# Substitutions in a minibinder against a ribonucleotide reductase activator

An isoleucine stood at the start of a loop on the target, just past the end of a strand, with an aspartate close by on either side. This greasy side chain in acidic surroundings marked the site on the anaerobic ribonucleoside-triphosphate reductase-activating protein from Bacillota, and the design set against it was a helical minibinder of 65 residues. All structures and binding outcomes here were predicted from modelled interfaces, and none was measured.

Target sequence: MKVMNIIHDSIVDGEGLRTVVFLAGCPHMCEGCHNKQSWNINNGFDMTIDEVFEEIMTNPLTNVTYSGGEPLLHTAELIELSKKIKRNSEKDIWLYSGYTYEQILNNDKHSALLEYCDVLVDGPFEIKKRDLTLLYRGSSNQRIIKLS

Starting binder: SKREKMRVLFAISAAFAHADEGYTRDEILNMVIDEFPDFPDDEIEGYLDYYLMLYEQQKDRRGLH

This is the structural model for those sequences.
Amino acid sequence: MKVMNIIHDSIVDGEGLRTVVFLAGCPHMCEGCHNKQSWNINNGFDMTIDEVFEEIMTNPLTNVTYSGGEPLLHTAELIELSKKIKRNSEKDIWLYSGYTYEQILNNDKHSALLEYCDVLVDGPFEIKKRDLTLLYRGSSNQRIIKLS
Amino acid sequence: SKREKMRVLFAISAAFAHADEGYTRDEILNMVIDEFPDFPDDEIEGYLDYYLMLYEQQKDRRGLH
């Protein structure tokens, strides 16, 4: 999978302390995007699923967030990664996507990843709806959706 | 245990999400201590102060999604 960065101890990318995997590639190209360098998938590093998993597991106090550009460009790898995380820890998984929940459900490739995620933050960033008071999202069109 | 530490940090995160609603550091500390009566108070305080330090370092990234 193509990775822009992995950071630890984030408190702004989901509840609790998070290890955040920033995936490379994004088709949305939102106006006012804070991570324009992530639009080009070739700006990411090649990492195996096991390399990403081992980095996540170095931190015993964090849960996991998938973010970056658009994580759903890496759905097959993220399904396998999420299986390893769930089998080997009690870490929860938050997924950020520029697609809406309804768009994800209508795509069988993408919807399978939701079975392994605990929370979806959906929707593209919309600069006209920017609201700095929102927790864990940048614009009011985005939703925090608890998956079961 | 690692599980209990994660639960304490999660409770701090939830309480801190409401910090702009007028809760003081000491109010948050007491809320978390009360939720985890078998967890050492000094360790809870250490985690809260760590979380507050992270907030100051990361507040400029808040809402960048």

The isoleucine was target I11. In the starting model, binder helix 3 ran along target D9 to D13, helix 1 reached target E15 to L17, P60, L61, E90 and K91, and the binder's tail ended with H65 near target Y96, Y136 and R137. Each mutant was made from, and compared with, the best design so far, called the working design.

## 1. L9→F + Y50→E

Binder L9, in helix 1, rested against target L17 and L61, while Y50, in helix 3, lay against target D9 and hydrogen-bonded to it. For this binder, the pair was predicted to hinder binding, and it was dropped.

The binder shifted, with F9 meeting target I11 and L17 and E50 finding no lasting partner. Binder R3 also lost its salt bridge to target E90. Replacing a hydrogen-bond donor with an acid near an aspartate was a plausible cost, although the larger ring at position 9 could also have contributed.

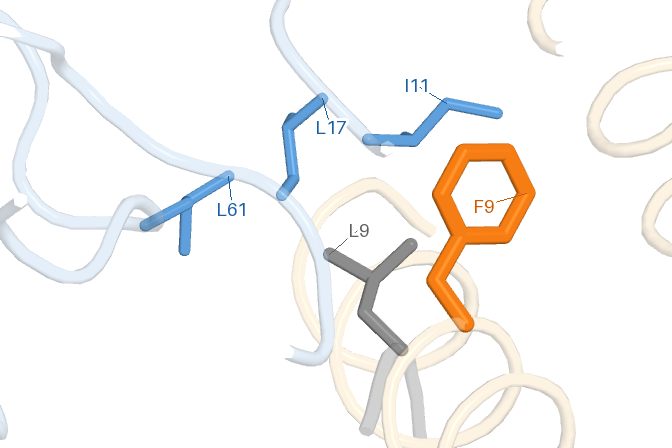
L9→F with target I11, L17 and L61, showing the old side chain in gray, the new one in orange and target residues in blue. Throughout, dashed lines are the polar contacts of just the one model drawn; the discussion ignores those that don't recur across predictions.

## 2. Y47→R

Binder Y47, in helix 3, only grazed target L61. The complex bearing Y47→R was likely tighter than the starting one, and this mutant became the working design.

The arginine made no more of target L61 than the tyrosine had, but the binder settled differently. Binder I12 came against target I11 and G16, and binder L9 against target E15, while binder K2 and R3 let go of target P60 and E90. The gain may have come from this reseating of helix 1.

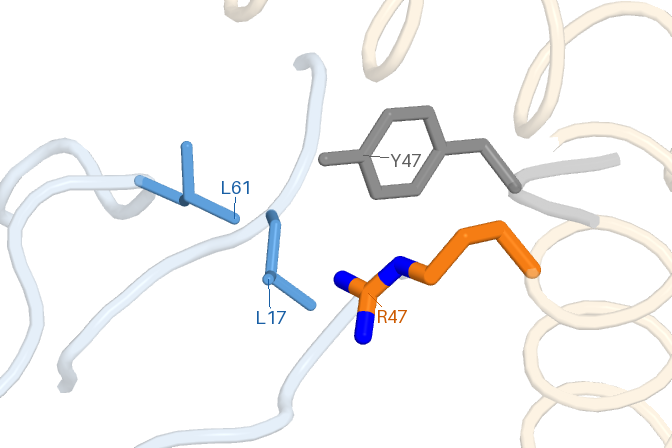
Y47→R with target L17 and L61.

## 3. K5→A + G63→A

Binder K5, in helix 1, leaned on target L61, and G63, in the tail, brushed target R137 and G138. This mutant was expected to bind far worse and was set aside.

It could not be placed reliably on the target, so there were no new contacts to read. Shortening the lysine may have removed useful packing, or alanine may have restricted a tail that needed glycine's flexibility. The two effects could not be separated.

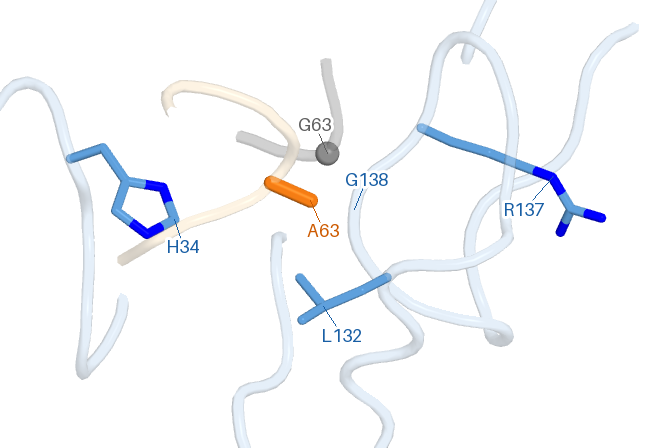
G63→A, laid onto the earlier design's pose, with target H34, L132, R137 and G138.

## 4. E4→L

Binder E4, near the start of helix 1, lay against target L61. In this binder, E4→L was predicted to hinder binding severely, and it was not kept.

The model gave no trustworthy arrangement of the two chains. Leucine beside leucine looked chemically reasonable, and the contacts offered no explanation for the loss.

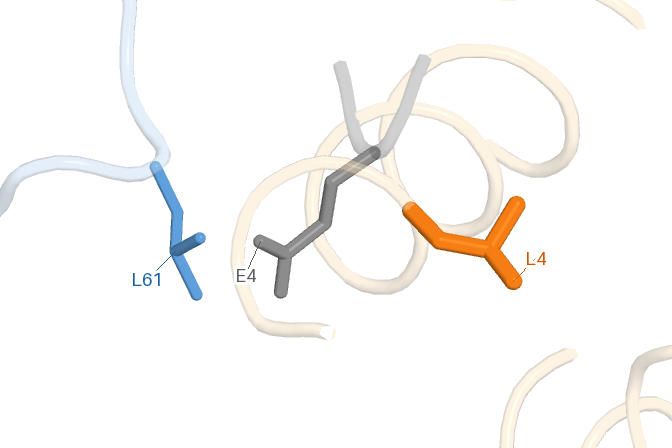
E4→L with target L61.

## 5. M6→E

Binder M6, in helix 1, had touched target L61 and K91 at the start but had no regular partner in the working design. The complex bearing M6→E was likely much looser, so the working design stood.

E6 made no lasting contact either. Binder Y50 and Y51 gained contacts with target D9 and I11, respectively, but binder K5 left target L61 and binder I12 left target I11 and L17. A weakened grip by helix 1 may have outweighed the gains on helix 3.

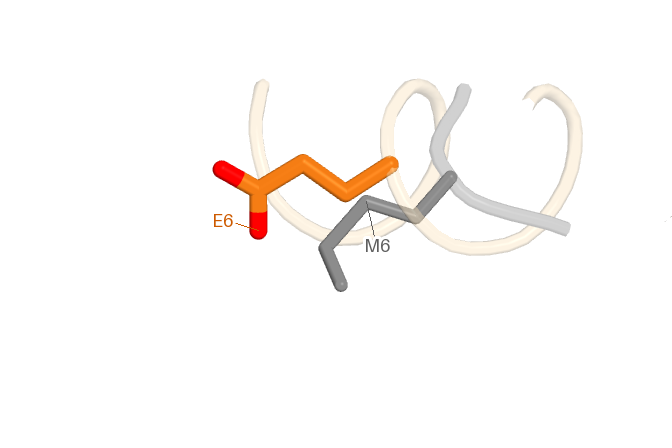
M6→E, with no target residue close enough to draw.

## 6. V32→I

Binder V32 sat in helix 2 and did not engage the target. The V32→I mutant was modelled as binding far worse and was discarded.

No dependable binding position emerged. The extra carbon might have disturbed packing between the binder's own helices, but the contacts could not account for the result.

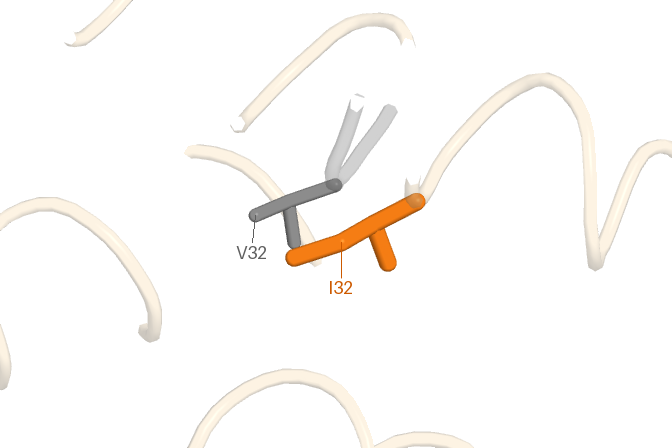
V32→I, with no target residue within drawing range.

## 7. K5→M + I12→S

In helix 1, binder K5 contacted target L61, and I12 nestled among target I11, G16 and L17. Together the substitutions were predicted to hinder binding greatly, and neither was retained.

The placement of the binder became uncertain. A small polar serine would be a poor cover for the nonpolar patch under I12, which made it a natural suspect. However, the other mutant that replaced K5 had also fared badly, so the blame could not be assigned.

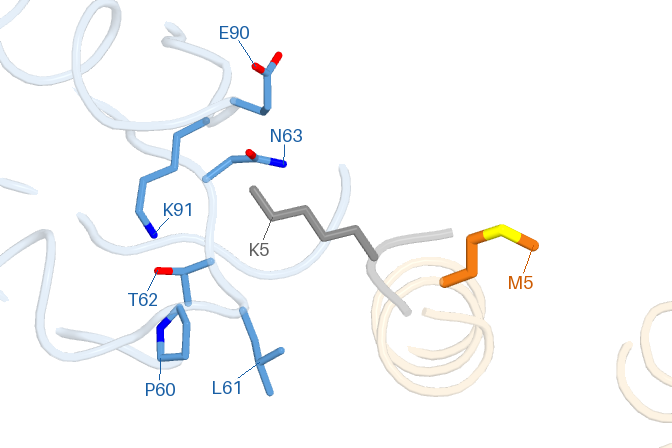
K5→M with target P60, L61, T62, N63, E90 and K91.

## 8. R7→L + D34→N

Neither binder R7, in helix 1, nor D34, in helix 2, held a consistent contact with the target. The complex carrying both substitutions was likely tighter, and this mutant became the working design.

L7 and N34 also stayed clear of the target, and the only change noted at the interface was that binder K5 left target L61. The contacts did not explain the gain. Removing a charge from each helix may have acted through the binder's own fold, with neither substitution earning the credit alone.

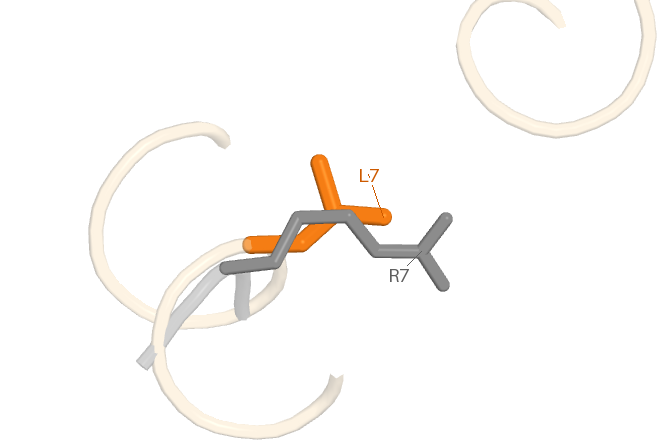
R7→L, with no target residue near enough to show.

## 9. E4→L

Binder E4 still lay against target L61, now in a design containing L7 and N34. This time the E4→L mutant was expected to bind better, and it was carried forward.

L4 kept the contact with target L61, where a nonpolar side chain plausibly suited better than a carboxylate. That could not be the whole explanation, since the same substitution had done so badly in mutant 4. Its value evidently depended on the background, perhaps because the earlier version placed a leucine just one helical turn from R7, and this one placed it near L7.

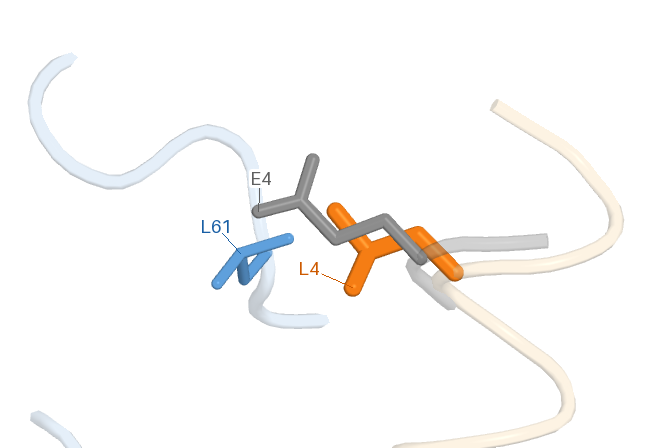
E4→L with target L61.

## 10. M6→E + A17→K

Binder M6 and A17, both in helix 1, had no persistent target contacts. For this binder, the pair was predicted to help binding, and both substitutions entered the working design.

Neither E6 nor K17 gained a partner, so the contacts left the improvement unexplained. M6→E alone had been very costly in mutant 5. The lysine, the intervening substitutions or both may have changed its effect, and the glutamate could not be called helpful in itself.

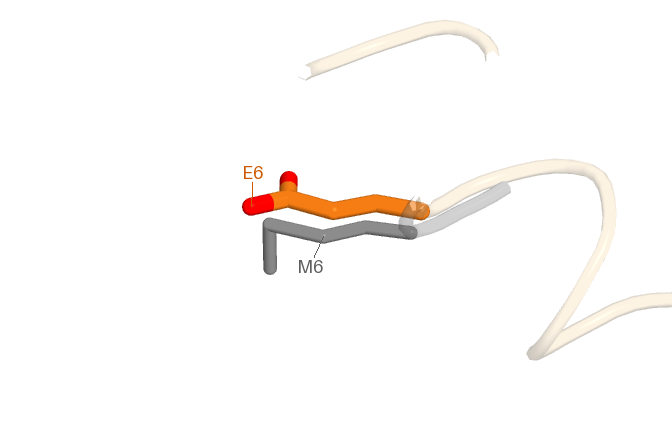
M6→E, with no target residue close enough to appear.

## 11. R61→P

Binder R61, at the end of helix 3, hydrogen-bonded to target S10, lay against V12 and formed a salt bridge with D13. The complex bearing R61→P was likely far looser, and the arginine stayed.

P61 merely skimmed target H34, and the binder moved. In the tail, L64 lost target H34, and H65 lost target Y96 and its backbone hydrogen bond to Q142. Proline probably did double harm, removing the arginine's interactions and constraining the backbone that led into the tail.

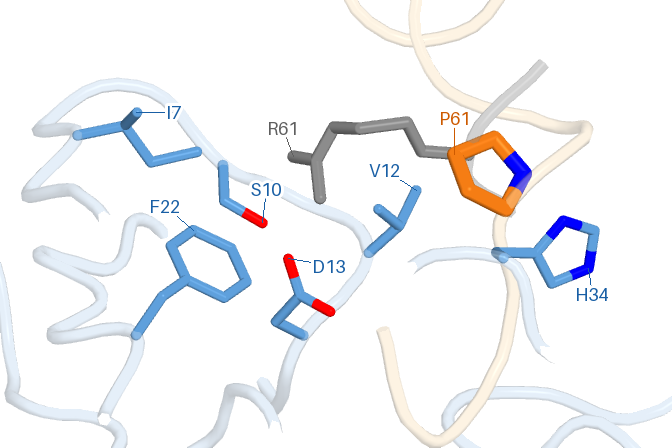
R61→P with target I7, S10, V12, D13, F22 and H34.

## 12. L4→W + R47→K

Binder L4 sat against target L61, which binder R47 touched only lightly. The double mutant was modelled as binding worse and was not adopted.

W4 made only glancing contact with target L61, K47 had no stable partner, and binder V8 came away from target L17. The bulky ring may have fitted less well than leucine, though the loss of arginine's longer reach could also have mattered.

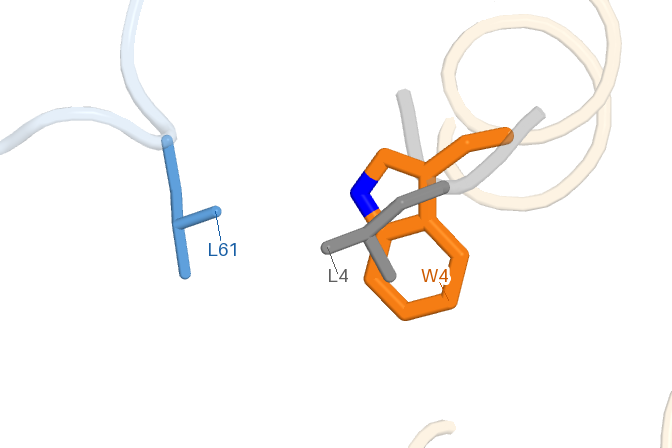
L4→W with target L61.

## 13. L64→M

Binder L64, in the tail, rested on target H34. In this binder, L64→M was predicted to be binding-neutral, and leucine was retained.

M64 met the same histidine. A flexible nonpolar side chain of similar size apparently served about as well there.

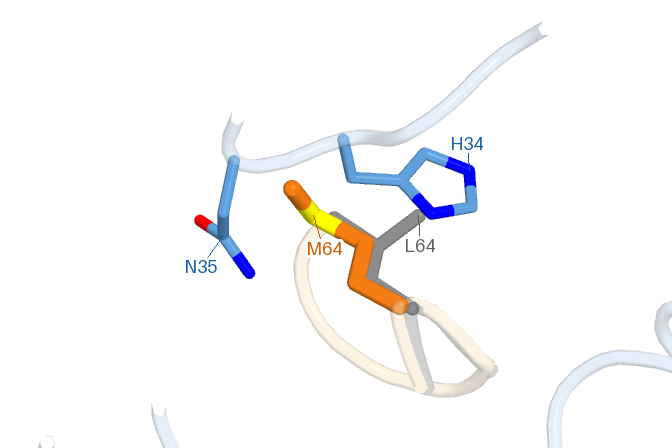
L64→M with target H34 and N35.

## 14. L54→A

Binder L54, in the middle of helix 3, covered target D9 and I11. The complex bearing L54→A was likely much looser, so the substitution was rejected.

A54 hardly reached target I11, and binder Y50, one turn away, lost both its packing and its hydrogen bond with target D9. A new contact between binder R62 and target V12 did not make up for this. The leucine's bulk probably both buried the isoleucine and kept this stretch of helix seated.

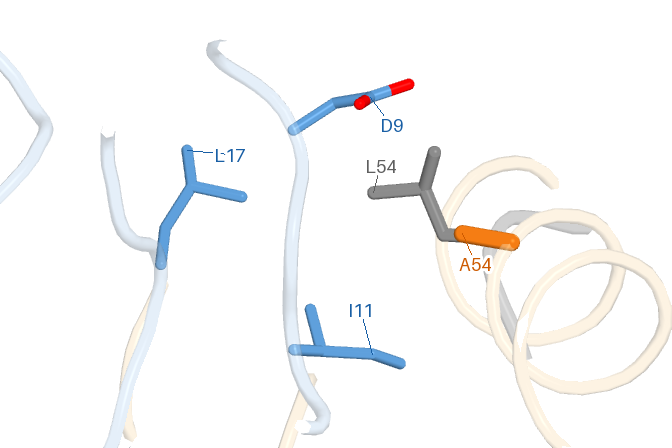
L54→A with target D9, I11 and L17.

## 15. R61→N

Binder R61 linked the end of helix 3 to target S10, V12 and D13. The R61→N mutant was expected to bind worse and was dropped.

N61 only brushed target V12, which binder R62 now contacted. Asparagine was polar, but it was uncharged and probably too short to replace the bonds to target S10 and D13. Unlike proline, it left the tail's contacts intact, which may explain the smaller penalty.

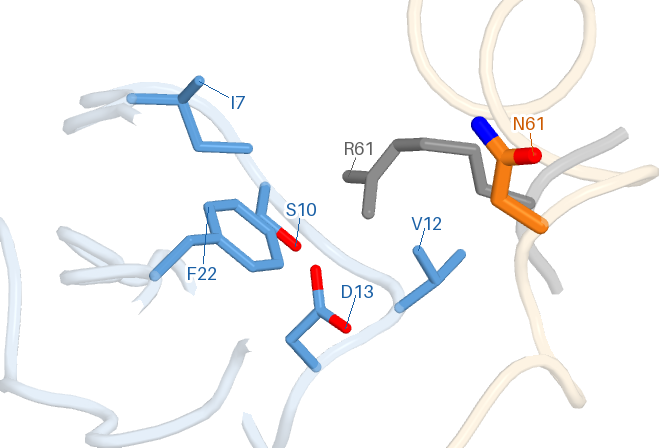
R61→N with target I7, S10, V12, D13 and F22.

## 16. Y51→G

Binder Y51, in helix 3, made only faint contact with target I11 and L17. For this binder, Y51→G was predicted to hinder binding heavily, and the tyrosine remained.

G51 had no lasting target contact, and binder L9 separated from target E15. The loss seemed large for such light contacts. Glycine tends to destabilize helices, and the ring may also have braced helix 3 against helix 1.

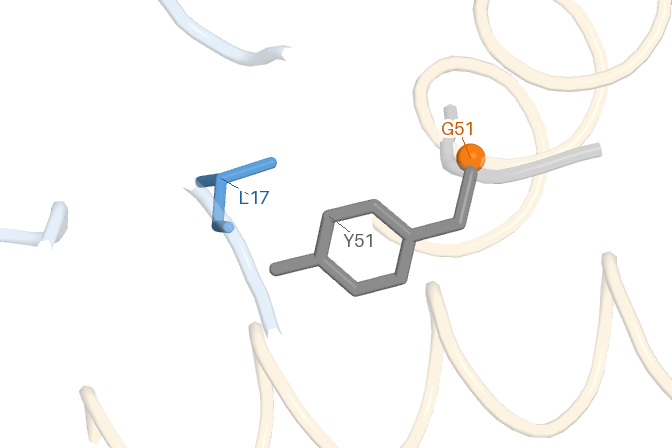
Y51→G with target L17.

## 17. Q58→H

Binder Q58, in helix 3, hydrogen-bonded to the backbone of target D9 and I11 and lay against S10 and V12. The complex bearing Q58→H was likely far looser, and the mutant was discarded.

H58 still touched target S10 and V12, and binder R62 gained target V12, but the backbone hydrogen bonds were gone. Glutamine's amide can donate and accept at the end of a flexible arm, a geometry that the rigid ring apparently could not match. With the packing preserved, those bonds were the likely source of the difference.

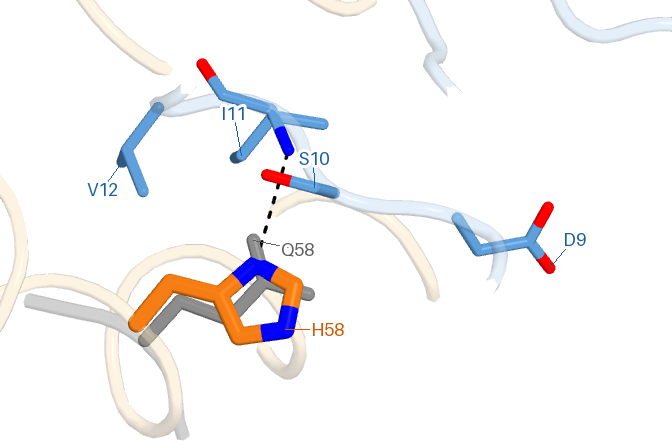
Q58→H with target D9, S10, I11 and V12.

## 18. R61→G

Binder R61 spanned target S10 and V12 and paired with the charge of D13. The R61→G mutant was modelled as binding worse, and the working design was unchanged.

G61 scarcely touched target V12, and binder R62 again made contact there. Having no side chain ranked in the same range as having asparagine, which suggested that the position depended on arginine's length and charge, with proline adding a separate backbone penalty.

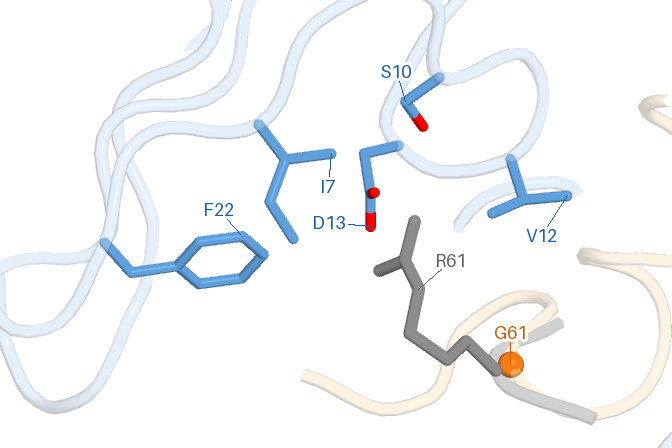
R61→G with target I7, S10, V12, D13 and F22.

## 19. R25→Y

Binder R25, in helix 2, had no regular partner on the target. For this binder, R25→Y was predicted to be binding-neutral, and it was not carried forward.

Y25 did not engage the target either, which probably explained the tolerance. Binder R62 again touched target V12, a contact that never accompanied an improvement.

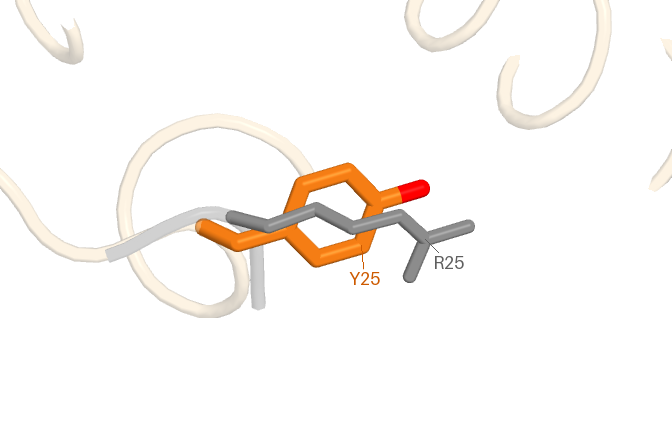
R25→Y, with no target residue in range of the drawing.

## The resulting design

The best design was mutant 10, which carried E4→L + M6→E + R7→L + A17→K + D34→N + Y47→R. It was predicted to bind far better than the starting design, and its interface was modelled with confidence.

Final binder: SKRLKELVLFAISAAFKHADEGYTRDEILNMVINEFPDFPDDEIEGRLDYYLMLYEQQKDRRGLH

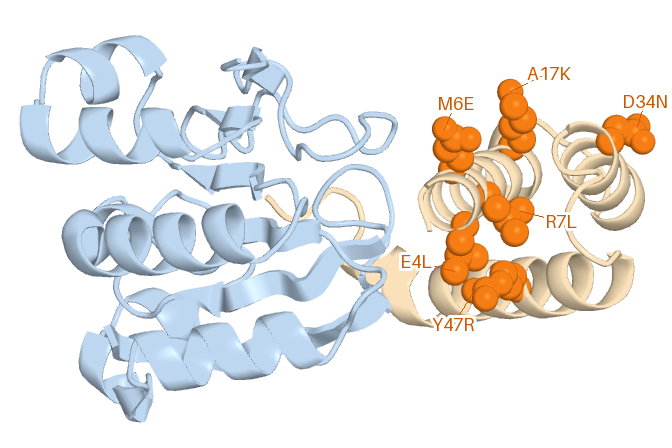
The whole final complex, with the target in pale blue, the binder in pale orange and side chains that differ from the start as orange spheres.

## What the predictions favored

The predictions favored a binder that gripped target D9 to D13 with helix 3. That took a nonpolar side chain of leucine's bulk at binder position 54 over target I11, glutamine at 58 for the target backbone, and arginine at 61 for target S10 and D13. Binder Y50 and Y55 flanked this grip at target D9 and I11. In the tail, leucine or methionine at 64 suited target H34, while H65 bonded to target V12, D13 and Q142, although it was never varied.

Helix 1 supplied a largely nonpolar face, with binder V8, I12 and F16 covering target I11, L17 and L135, and L4 meeting target L61. Leucine at 4 was favored only after R7→L + D34→N, and arginine was preferred to tyrosine at 47.

The models disfavored alanine at binder position 54, histidine at 58, glycine at 51, and short side chains or especially proline at 61. An acid at 50, serine at 12 and tryptophan at 4 were suspect, but each was tried only in a pair. Positions away from the interface were not automatically safe, as V32→I showed, and a substitution's predicted effect could reverse as the rest of the binder changed.